Q: What chemical problem does this site on the bacterial molybdopterin synthase catalytic subunit pose?

A: Aromatic and aliphatic side chains lie among charged ones, so a binder must cover greasy surface while accommodating the charges around it. The structures here are computed, and every effect on binding is a prediction, not a measurement.

Q: The target sequence is: MGFFHSLLDVETLRARLEHDGAGGIAIFEGRVRNTHLGHPVLFLEYEAYQPLAQREMEGILREIRQSHGILRAIWAHRLGRVEKGEVAVWVGVAAVHRAEAFAACMETIRAIKHRLPIWKKEHYADRDSRWIACSEESDGKGCGSTGTRA

The starting 91-residue minibinder is: MSSREEIVELARRQIRIIERYARRLGSEPLAEVARDFREAIEQLTDDPREVFERFLEQLADAVESLSIEERPALLNEQFMLFLALRRKLEQ

A model of the two together, with the target as the first chain:
């Protein structure tokens, strides 16, 4: 699907996964939480190097759709300001069986976080914030500086 | 510094980074992007937003030939300048 500056239409995204052959559908919603590492989050901002990120994502989806048992794979990501509780990233996979659906959904999310030139800024009530490449946060044990000041 | 002066200075910083990579890597596509962007930021006839959009498309094309290591390095060095310039142009 692509990048959006407005709220994701998750009902339309889900409807696009309908396939008569699908025995399994896996959906991931990355949502903005109200805290990160114990600090209250006000909102997130996302930015992307869109021409390159779009091309990379199209390649990722081609790879996923060519996997055995995959019937549909779609994706959407927010850009700009994303409020608490909103969906920032949505990934859906429809597959013949549930195992393929879960595996492909997990791989799609991993590829997005590791390969796409997307940056985020977490805006906190009680500390400074800075732009961080999403690829630098991919392992949860990255640099350990997610709370550093801007 | 005026808004126009700030836009030009941000663009010049982006150009210098691209030139450094073009020289180190021997990349004519990157060198061409730098030359085109420099020429465009000095002209008064084009909309600066259109100039910046053309620059982004050209850079995206030029970085496709870079290695898996060099592409993210270049783009990460560019990111803060890209964001600052885009926000100035949207005001």
């Amino acid at each position: 699907m692509g990048f959006f500056h407005s709220l994701l239409d998750v009902e339309t995204l889900r409807a696009r996964l309908e396939h008569d052959g699908a025995g399994g559908i896996a959906i991931f919603e990355g949502r903005v939480r109200n805290t990160h590492l114990g600090h209250p989050v006000l909102f997130l901002e996302y930015e992307a190097y869109q021409p390159l990120a779009q091309r990379e994502m199209e390649g990722i989806l081609r790879e996923i759709r060519q996997s055995h048992g995959i019937l549909r794979a779609i994706w959407a990501h927010r850009l700009g300001r994303v409020e608490k509780g909103e969906v920032a990233v949505w990934v859906g996979v429809a597959a013949v069986h549930r195992a393929e659906a879960f595996a492909a959904c997990m791989e799609t999310i991993r590829a997005i976080k590791h390969r796409l030139p997307i940056w985020k800024k977490e805006h906190y009530a009680d500390r400074d914030s800075r732009w961080i490449a999403c690829s630098e946060e991919s392992d949860g044990k990255g640099c350990g500086s997610t709370g550093t000041r801007a | 510094m005026s808004s126009r002066e700030e836009i030009v200075e941000l663009a010049r910083r982006q150009i210098r980074i691209i030139e450094r990579y073009a020289r180190r890597l021997g990349s004519e596509p990157l060198a061409e992007v730098a030359r085109d962007f420099r020429e465009a930021i000095e002209q008064l006839t084009d909309d600066p937003r259109e100039v910046f959009e053309r620059f982004l498309e050209q850079l995206a094309d030029a970085v496709e030939s870079l290695s898996i290591e060099e592409r993210p390095a270049l783009l990460n060095e560019q990111f803060m300048l890209f964001l600052a310039l885009r926000r100035k142009l949207e005001q």

How do they meet?

A: Through binder helices 3 and 4. Nonpolar side chains cover target Tyr49, Pro51, Leu52, Trp119 and Trp131, while salt bridges reach target Glu45, Glu47, Arg55 and Glu56.

Q: Is phenylalanine in place of the binder's Leu75 enhancing, neutral or detrimental?

A: Neutral, as predicted. On helix 4, the ring keeps leucine's contacts with target Tyr49 and Leu52 and adds Pro117 and Trp119, without evident benefit. The starting design remains the current lead.

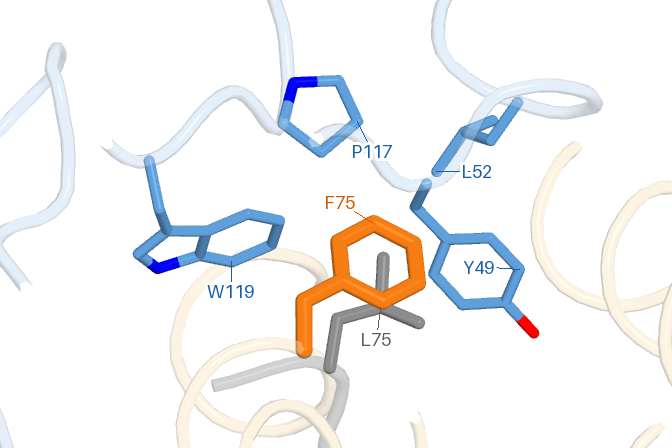
Phenylalanine (orange) in place of Leu75 (gray), with target Tyr49, Leu52, Pro117 and Trp119 (blue). Throughout, dashed lines are the polar contacts of just the one model drawn; a bond that most other predictions lack is treated as absent in the text.

Q: Gain, loss or neutral: methionine in place of Glu57, threonine in place of Asn76 and tyrosine in place of Leu83?

A: Neutral in the model, so none is kept. Binder position 57 still meets target Pro51, and 83 still meets target Glu47 and Trp131. Threonine gives up asparagine's hydrogen bond to target Trp119.

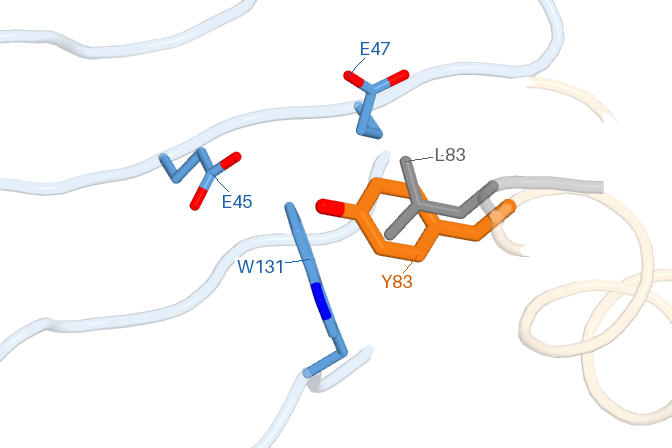
Tyrosine in place of Leu83, with target Glu45, Glu47 and Trp131.

Q: Weaker or stronger: arginine in place of Asn76, with threonine in place of Phe82?

A: Predicted weaker, and discarded. The original residues engage target Trp119 and Tyr49, respectively. The variant cannot be placed reliably, so its contacts are unknown.

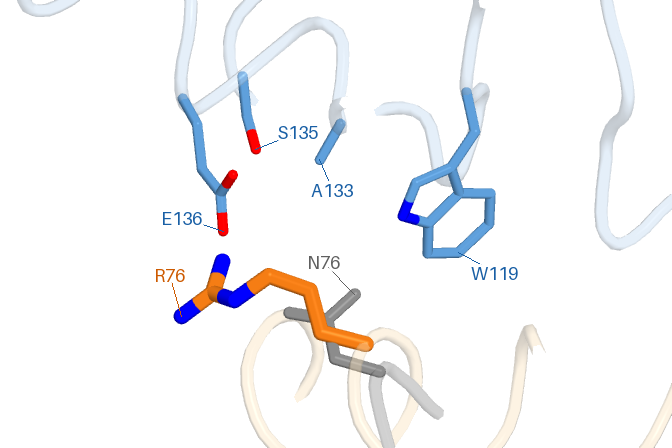
Arginine in place of Asn76, with target Trp119, Ala133, Ser135 and Glu136.

Q: What does isoleucine in place of Leu83 do to complex formation?

A: It is predicted to leave it about the same. Isoleucine keeps target Glu47 but loses Trp131, suggesting that this particular contact is dispensable. Leucine stays.

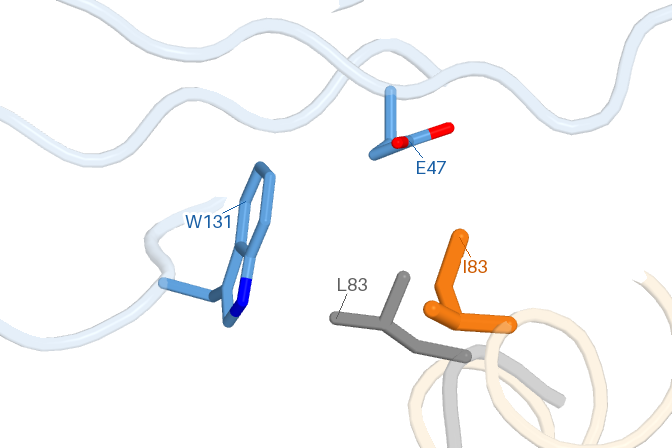
Isoleucine in place of Leu83, with target Glu47 and Trp131.

Q: With leucine in place of Val63, do we lose affinity?

A: No, a gain is predicted, making this the current lead. Both side chains only graze target Leu52 from helix 3, so local contacts don't explain it. Elsewhere, binder Arg86 gains a hydrogen bond to the backbone of target Ala48.

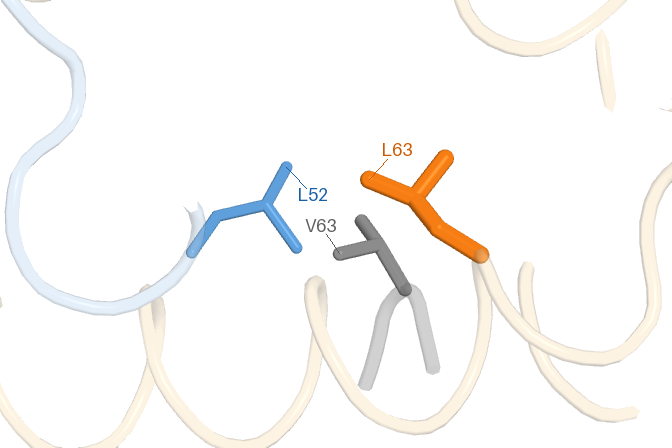
Leucine in place of Val63, with target Leu52.

Q: How would you classify glutamate in place of Arg71, with methionine in place of Leu83?

A: Strongly detrimental in the prediction, and rejected. No trustworthy arrangement emerges. Leu83 ordinarily meets target Glu47 and Trp131, while Arg71 pairs with target Glu56. Reversing that charge plausibly causes repulsion, though neither substitution is isolated.

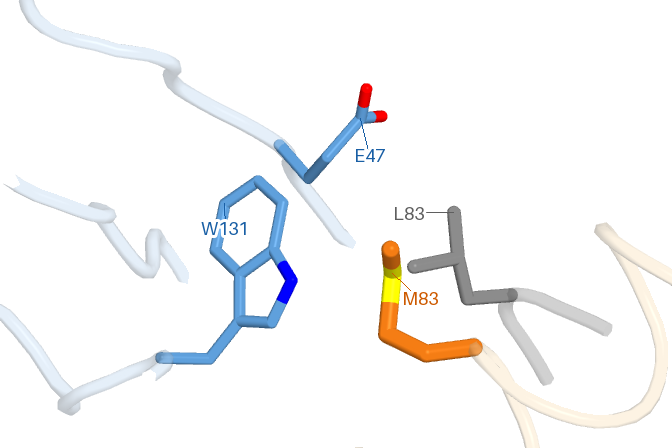
Methionine in place of Leu83, with target Glu47 and Trp131.

Q: Is lysine in place of Pro72 a gain, a loss or neutral?

A: A predicted gain, carried forward. Proline has no lasting target contact, whereas lysine hydrogen-bonds to the backbone of target His114 and rests against Ser135. Its length and amino group probably extend helix 4's reach, although binder Arg86 loses its backbone bond.

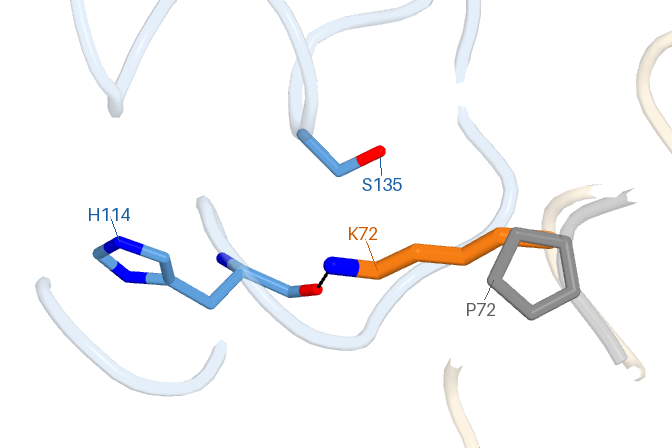
Lysine in place of Pro72, with target His114 and Ser135.

Q: Weaker or stronger with threonine in place of Gln14?

A: Neither, by prediction. On helix 1, neither residue steadily touches the target in this comparison. Glutamine stays.

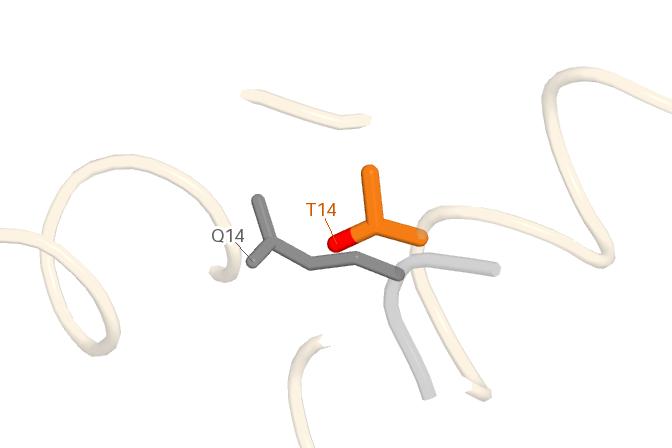
Threonine in place of Gln14, with no target residue close enough to draw.

Q: How does serine in place of Asn76 affect complex formation?

A: Little change is expected, and asparagine stays. Its hydrogen bonds to target Trp119 and Glu136 become glancing contacts with serine, so they may contribute little beyond what water offers.

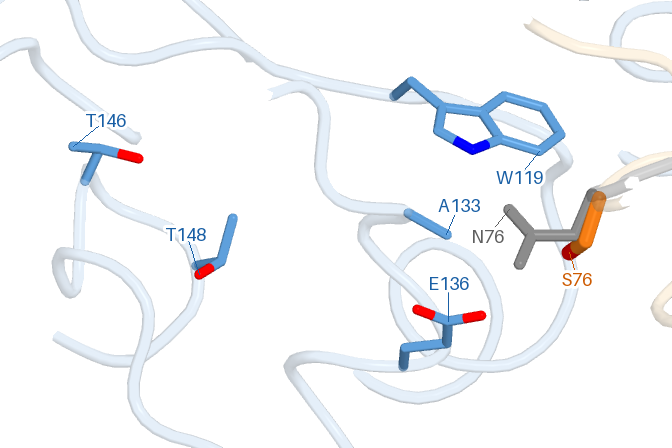
Serine in place of Asn76, with target Trp119, Ala133 and Glu136.

Q: Do we lose affinity with glutamate in place of Leu75 and tyrosine in place of Arg86?

A: Yes, predicted affinity falls, so both are dropped. Glutamate loses target Leu52 and puts charge against Tyr49, Pro117 and Trp119. Tyrosine trades a salt bridge with target Glu47 for a hydrogen bond to Gln50. Either burying charge or losing the pairing could be responsible.

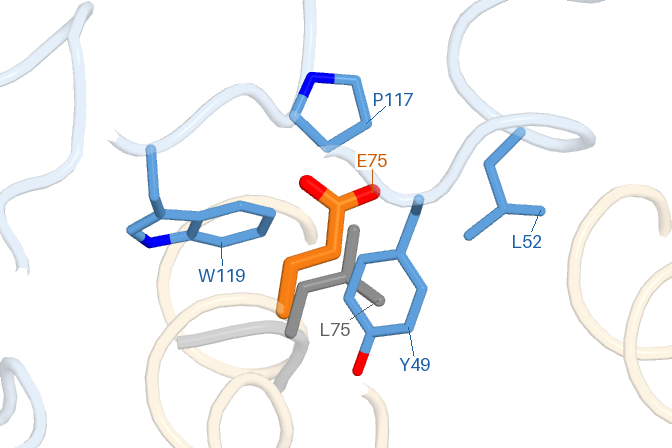
Glutamate in place of Leu75, with target Tyr49, Leu52, Pro117 and Trp119.

Q: Enhancing, neutral or detrimental: phenylalanine in place of Leu75, with tryptophan in place of Met80?

A: Detrimental as modelled, and not kept. Phenylalanine loses target Tyr49, position 80 shifts from target Trp131 to Arg149, and binder Lys72 loses its hydrogen bond. Phenylalanine alone is neutral in the starting design, which casts suspicion on tryptophan, but the background differs.

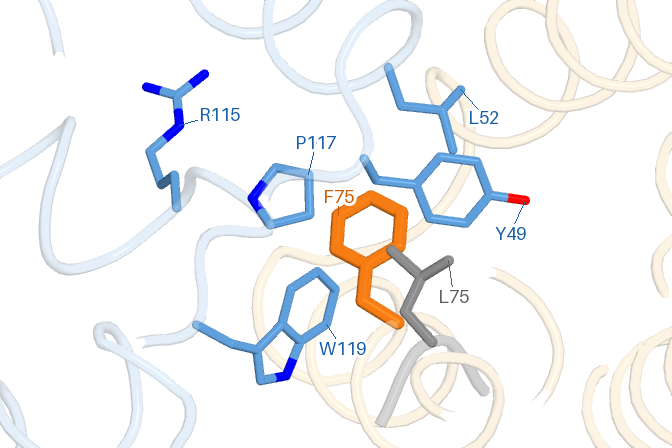
Phenylalanine in place of Leu75, with target Tyr49, Leu52, Arg115, Pro117 and Trp119.

Q: How would you label aspartate in place of Met80?

A: Neutral for predicted binding, so methionine stays. Contact with target Trp131 fades, perhaps offset as binder Arg86 bonds to target Ala48's backbone and binder Arg87 pairs with target Glu47.

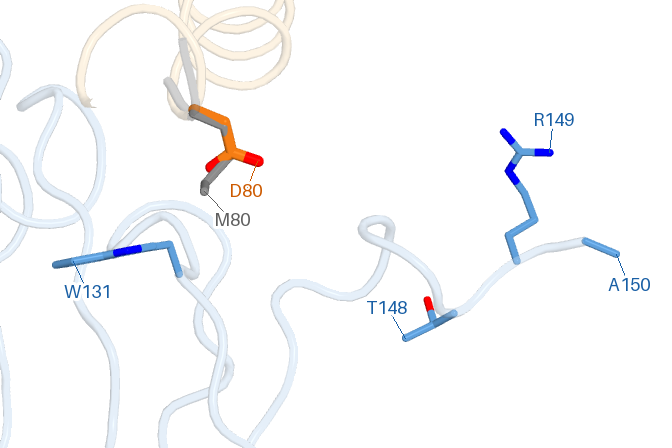
Aspartate in place of Met80, with target Trp131, Thr148, Arg149 and Ala150.

Q: Is binding weaker or stronger with methionine in place of Gln78?

A: Predicted stronger, and this becomes the current lead. Glutamine only brushes target Tyr49, while methionine settles against it, probably because a flexible, nonpolar chain suits the ring. Binder Leu56 and Leu59 also gain contact with target Leu52, although binder Glu69 approaches the like-charged target Asp139.

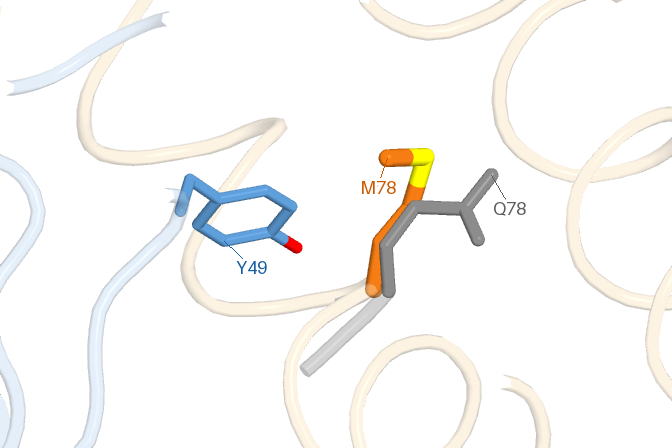
Methionine in place of Gln78, with target Tyr49.

Q: What is the forecast for complex formation with methionine in place of Leu63?

A: It is predicted to be essentially unaffected, so leucine stays. Contact with target Leu52 loosens, binder Met78 leaves target Tyr49, and binder Lys72 loses a salt bridge to target Asp139. Relief of binder Glu69's repulsion may compensate.

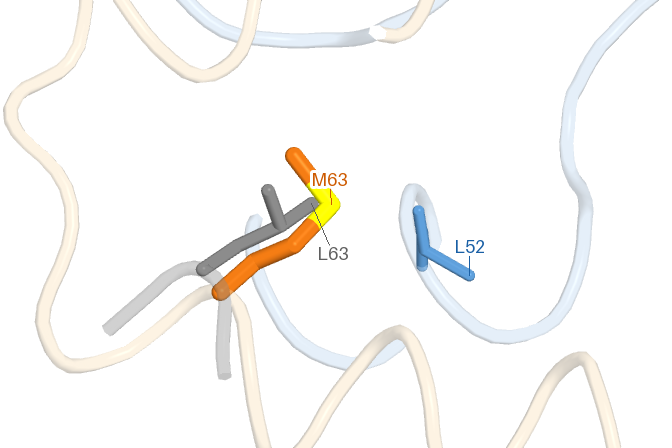
Methionine in place of Leu63, with target Leu52.

Q: Do we lose affinity with glutamine in place of Glu32, lysine in place of Phe82 and valine in place of Leu83?

A: No, the model shows a gain, and all three are kept. Lysine exchanges phenylalanine's contacts with target Ala48 and Tyr49 for a salt bridge to Glu47, while binder Phe52 and Leu56 take up contact with that tyrosine. Valine retains target Trp131 but not Glu47, and position 32, on helix 2, stays out of steady contact. The charge pairing may help, but the credit belongs to the set.

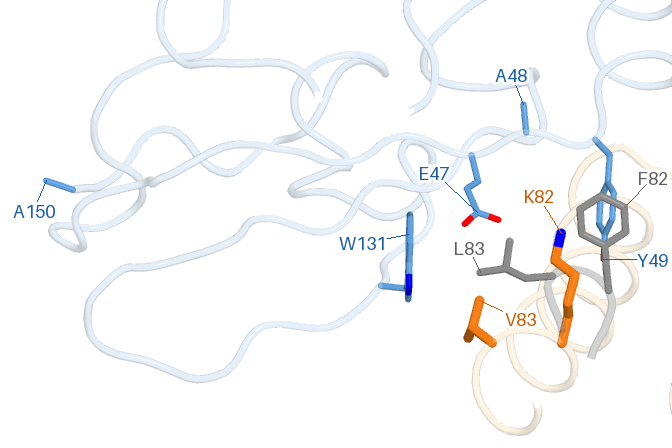
Lysine in place of Phe82 and valine in place of Leu83, with target Glu47, Ala48, Tyr49 and Trp131.

Q: How would you classify leucine in place of Asn76, with serine in place of Val83?

A: Severely detrimental by prediction, so the current lead stands. Leucine cannot keep the hydrogen bond to target Trp119, and serine scarcely reaches Trp131. Binder Met80 also leaves target Trp131, and binder Phe52 and Lys72 lose contacts, suggesting a broad loosening.

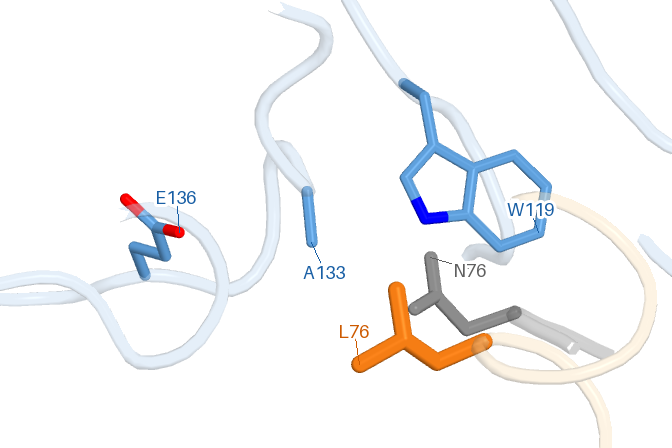
Leucine in place of Asn76, with target Trp119, Ala133 and Glu136.

Q: Gain, loss or neutral: threonine in place of Leu63, with tyrosine in place of Leu75?

A: A computed gain, and both are kept. Threonine lets go of target Leu52, while tyrosine covers target Leu52, Pro117 and Trp119 as leucine does. Binder Met78 gains a backbone hydrogen bond with target Tyr49. However, binder Glu64 loses target Arg55, binder Lys72 loses target Ser135, and binder Arg71 nears the like-charged target Arg115. These mixed contacts don't clearly explain the gain.

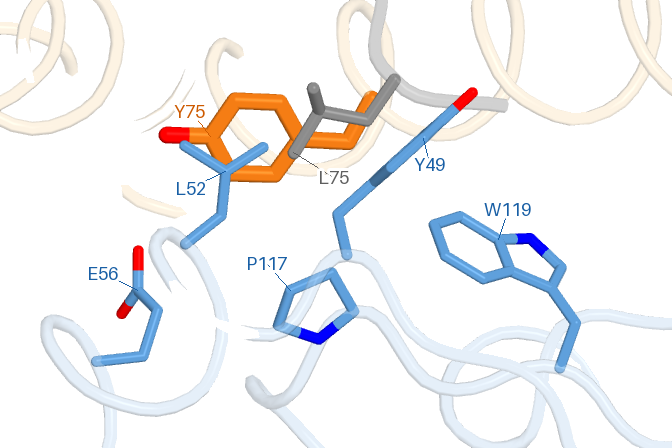
Tyrosine in place of Leu75, with target Tyr49, Leu52, Glu56, Pro117 and Trp119.

Q: Which design is best overall?

A: That last variant, which is predicted to bind far better than the start and has a confidently modelled interface. It carries Gln32, Thr63, Lys72, Tyr75, Met78, Lys82 and Val83.

Its sequence is: MSSREEIVELARRQIRIIERYARRLGSEPLAQVARDFREAIEQLTDDPREVFERFLEQLADATESLSIEERKALYNEMFMLKVALRRKLEQ

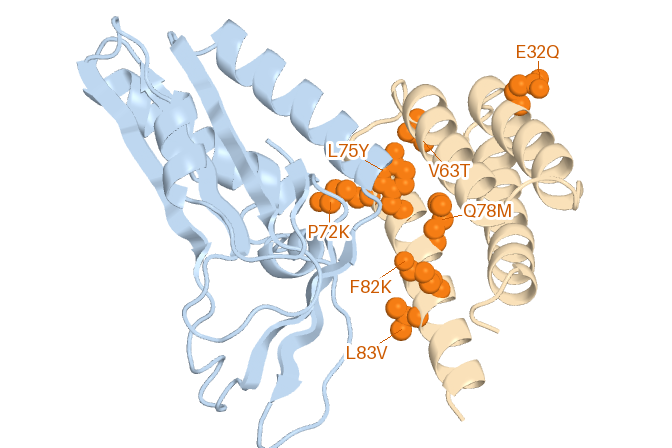
The final complex, with the target pale blue, the binder pale orange and side chains that differ from the start as orange spheres.

Q: What does this target want from a binder?

A: The predictions favor a largely nonpolar centre. Binder Phe52, Leu56, Met78 and Phe79 surround target Tyr49, binder Tyr75 covers target Leu52, Pro117 and Trp119, and binder Phe79, Met80 and Val83 meet target Trp131.

Around it, they favor complementary polar groups: binder Asp61 for target Arg55, Arg71 for target Glu56, Lys82 and Arg86 for target Glu47, and Lys72 for the backbone of target His114. Of all these, only Met78 and Lys72 show gains as lone substitutions. Binder position 76 accepts small polar side chains.

The predictions argue against acids at binder positions 71 and 75, arginine or leucine at 76, tryptophan at 80 and serine at 83. Each warning comes from paired substitutions, so the partner may bear some or all of the blame.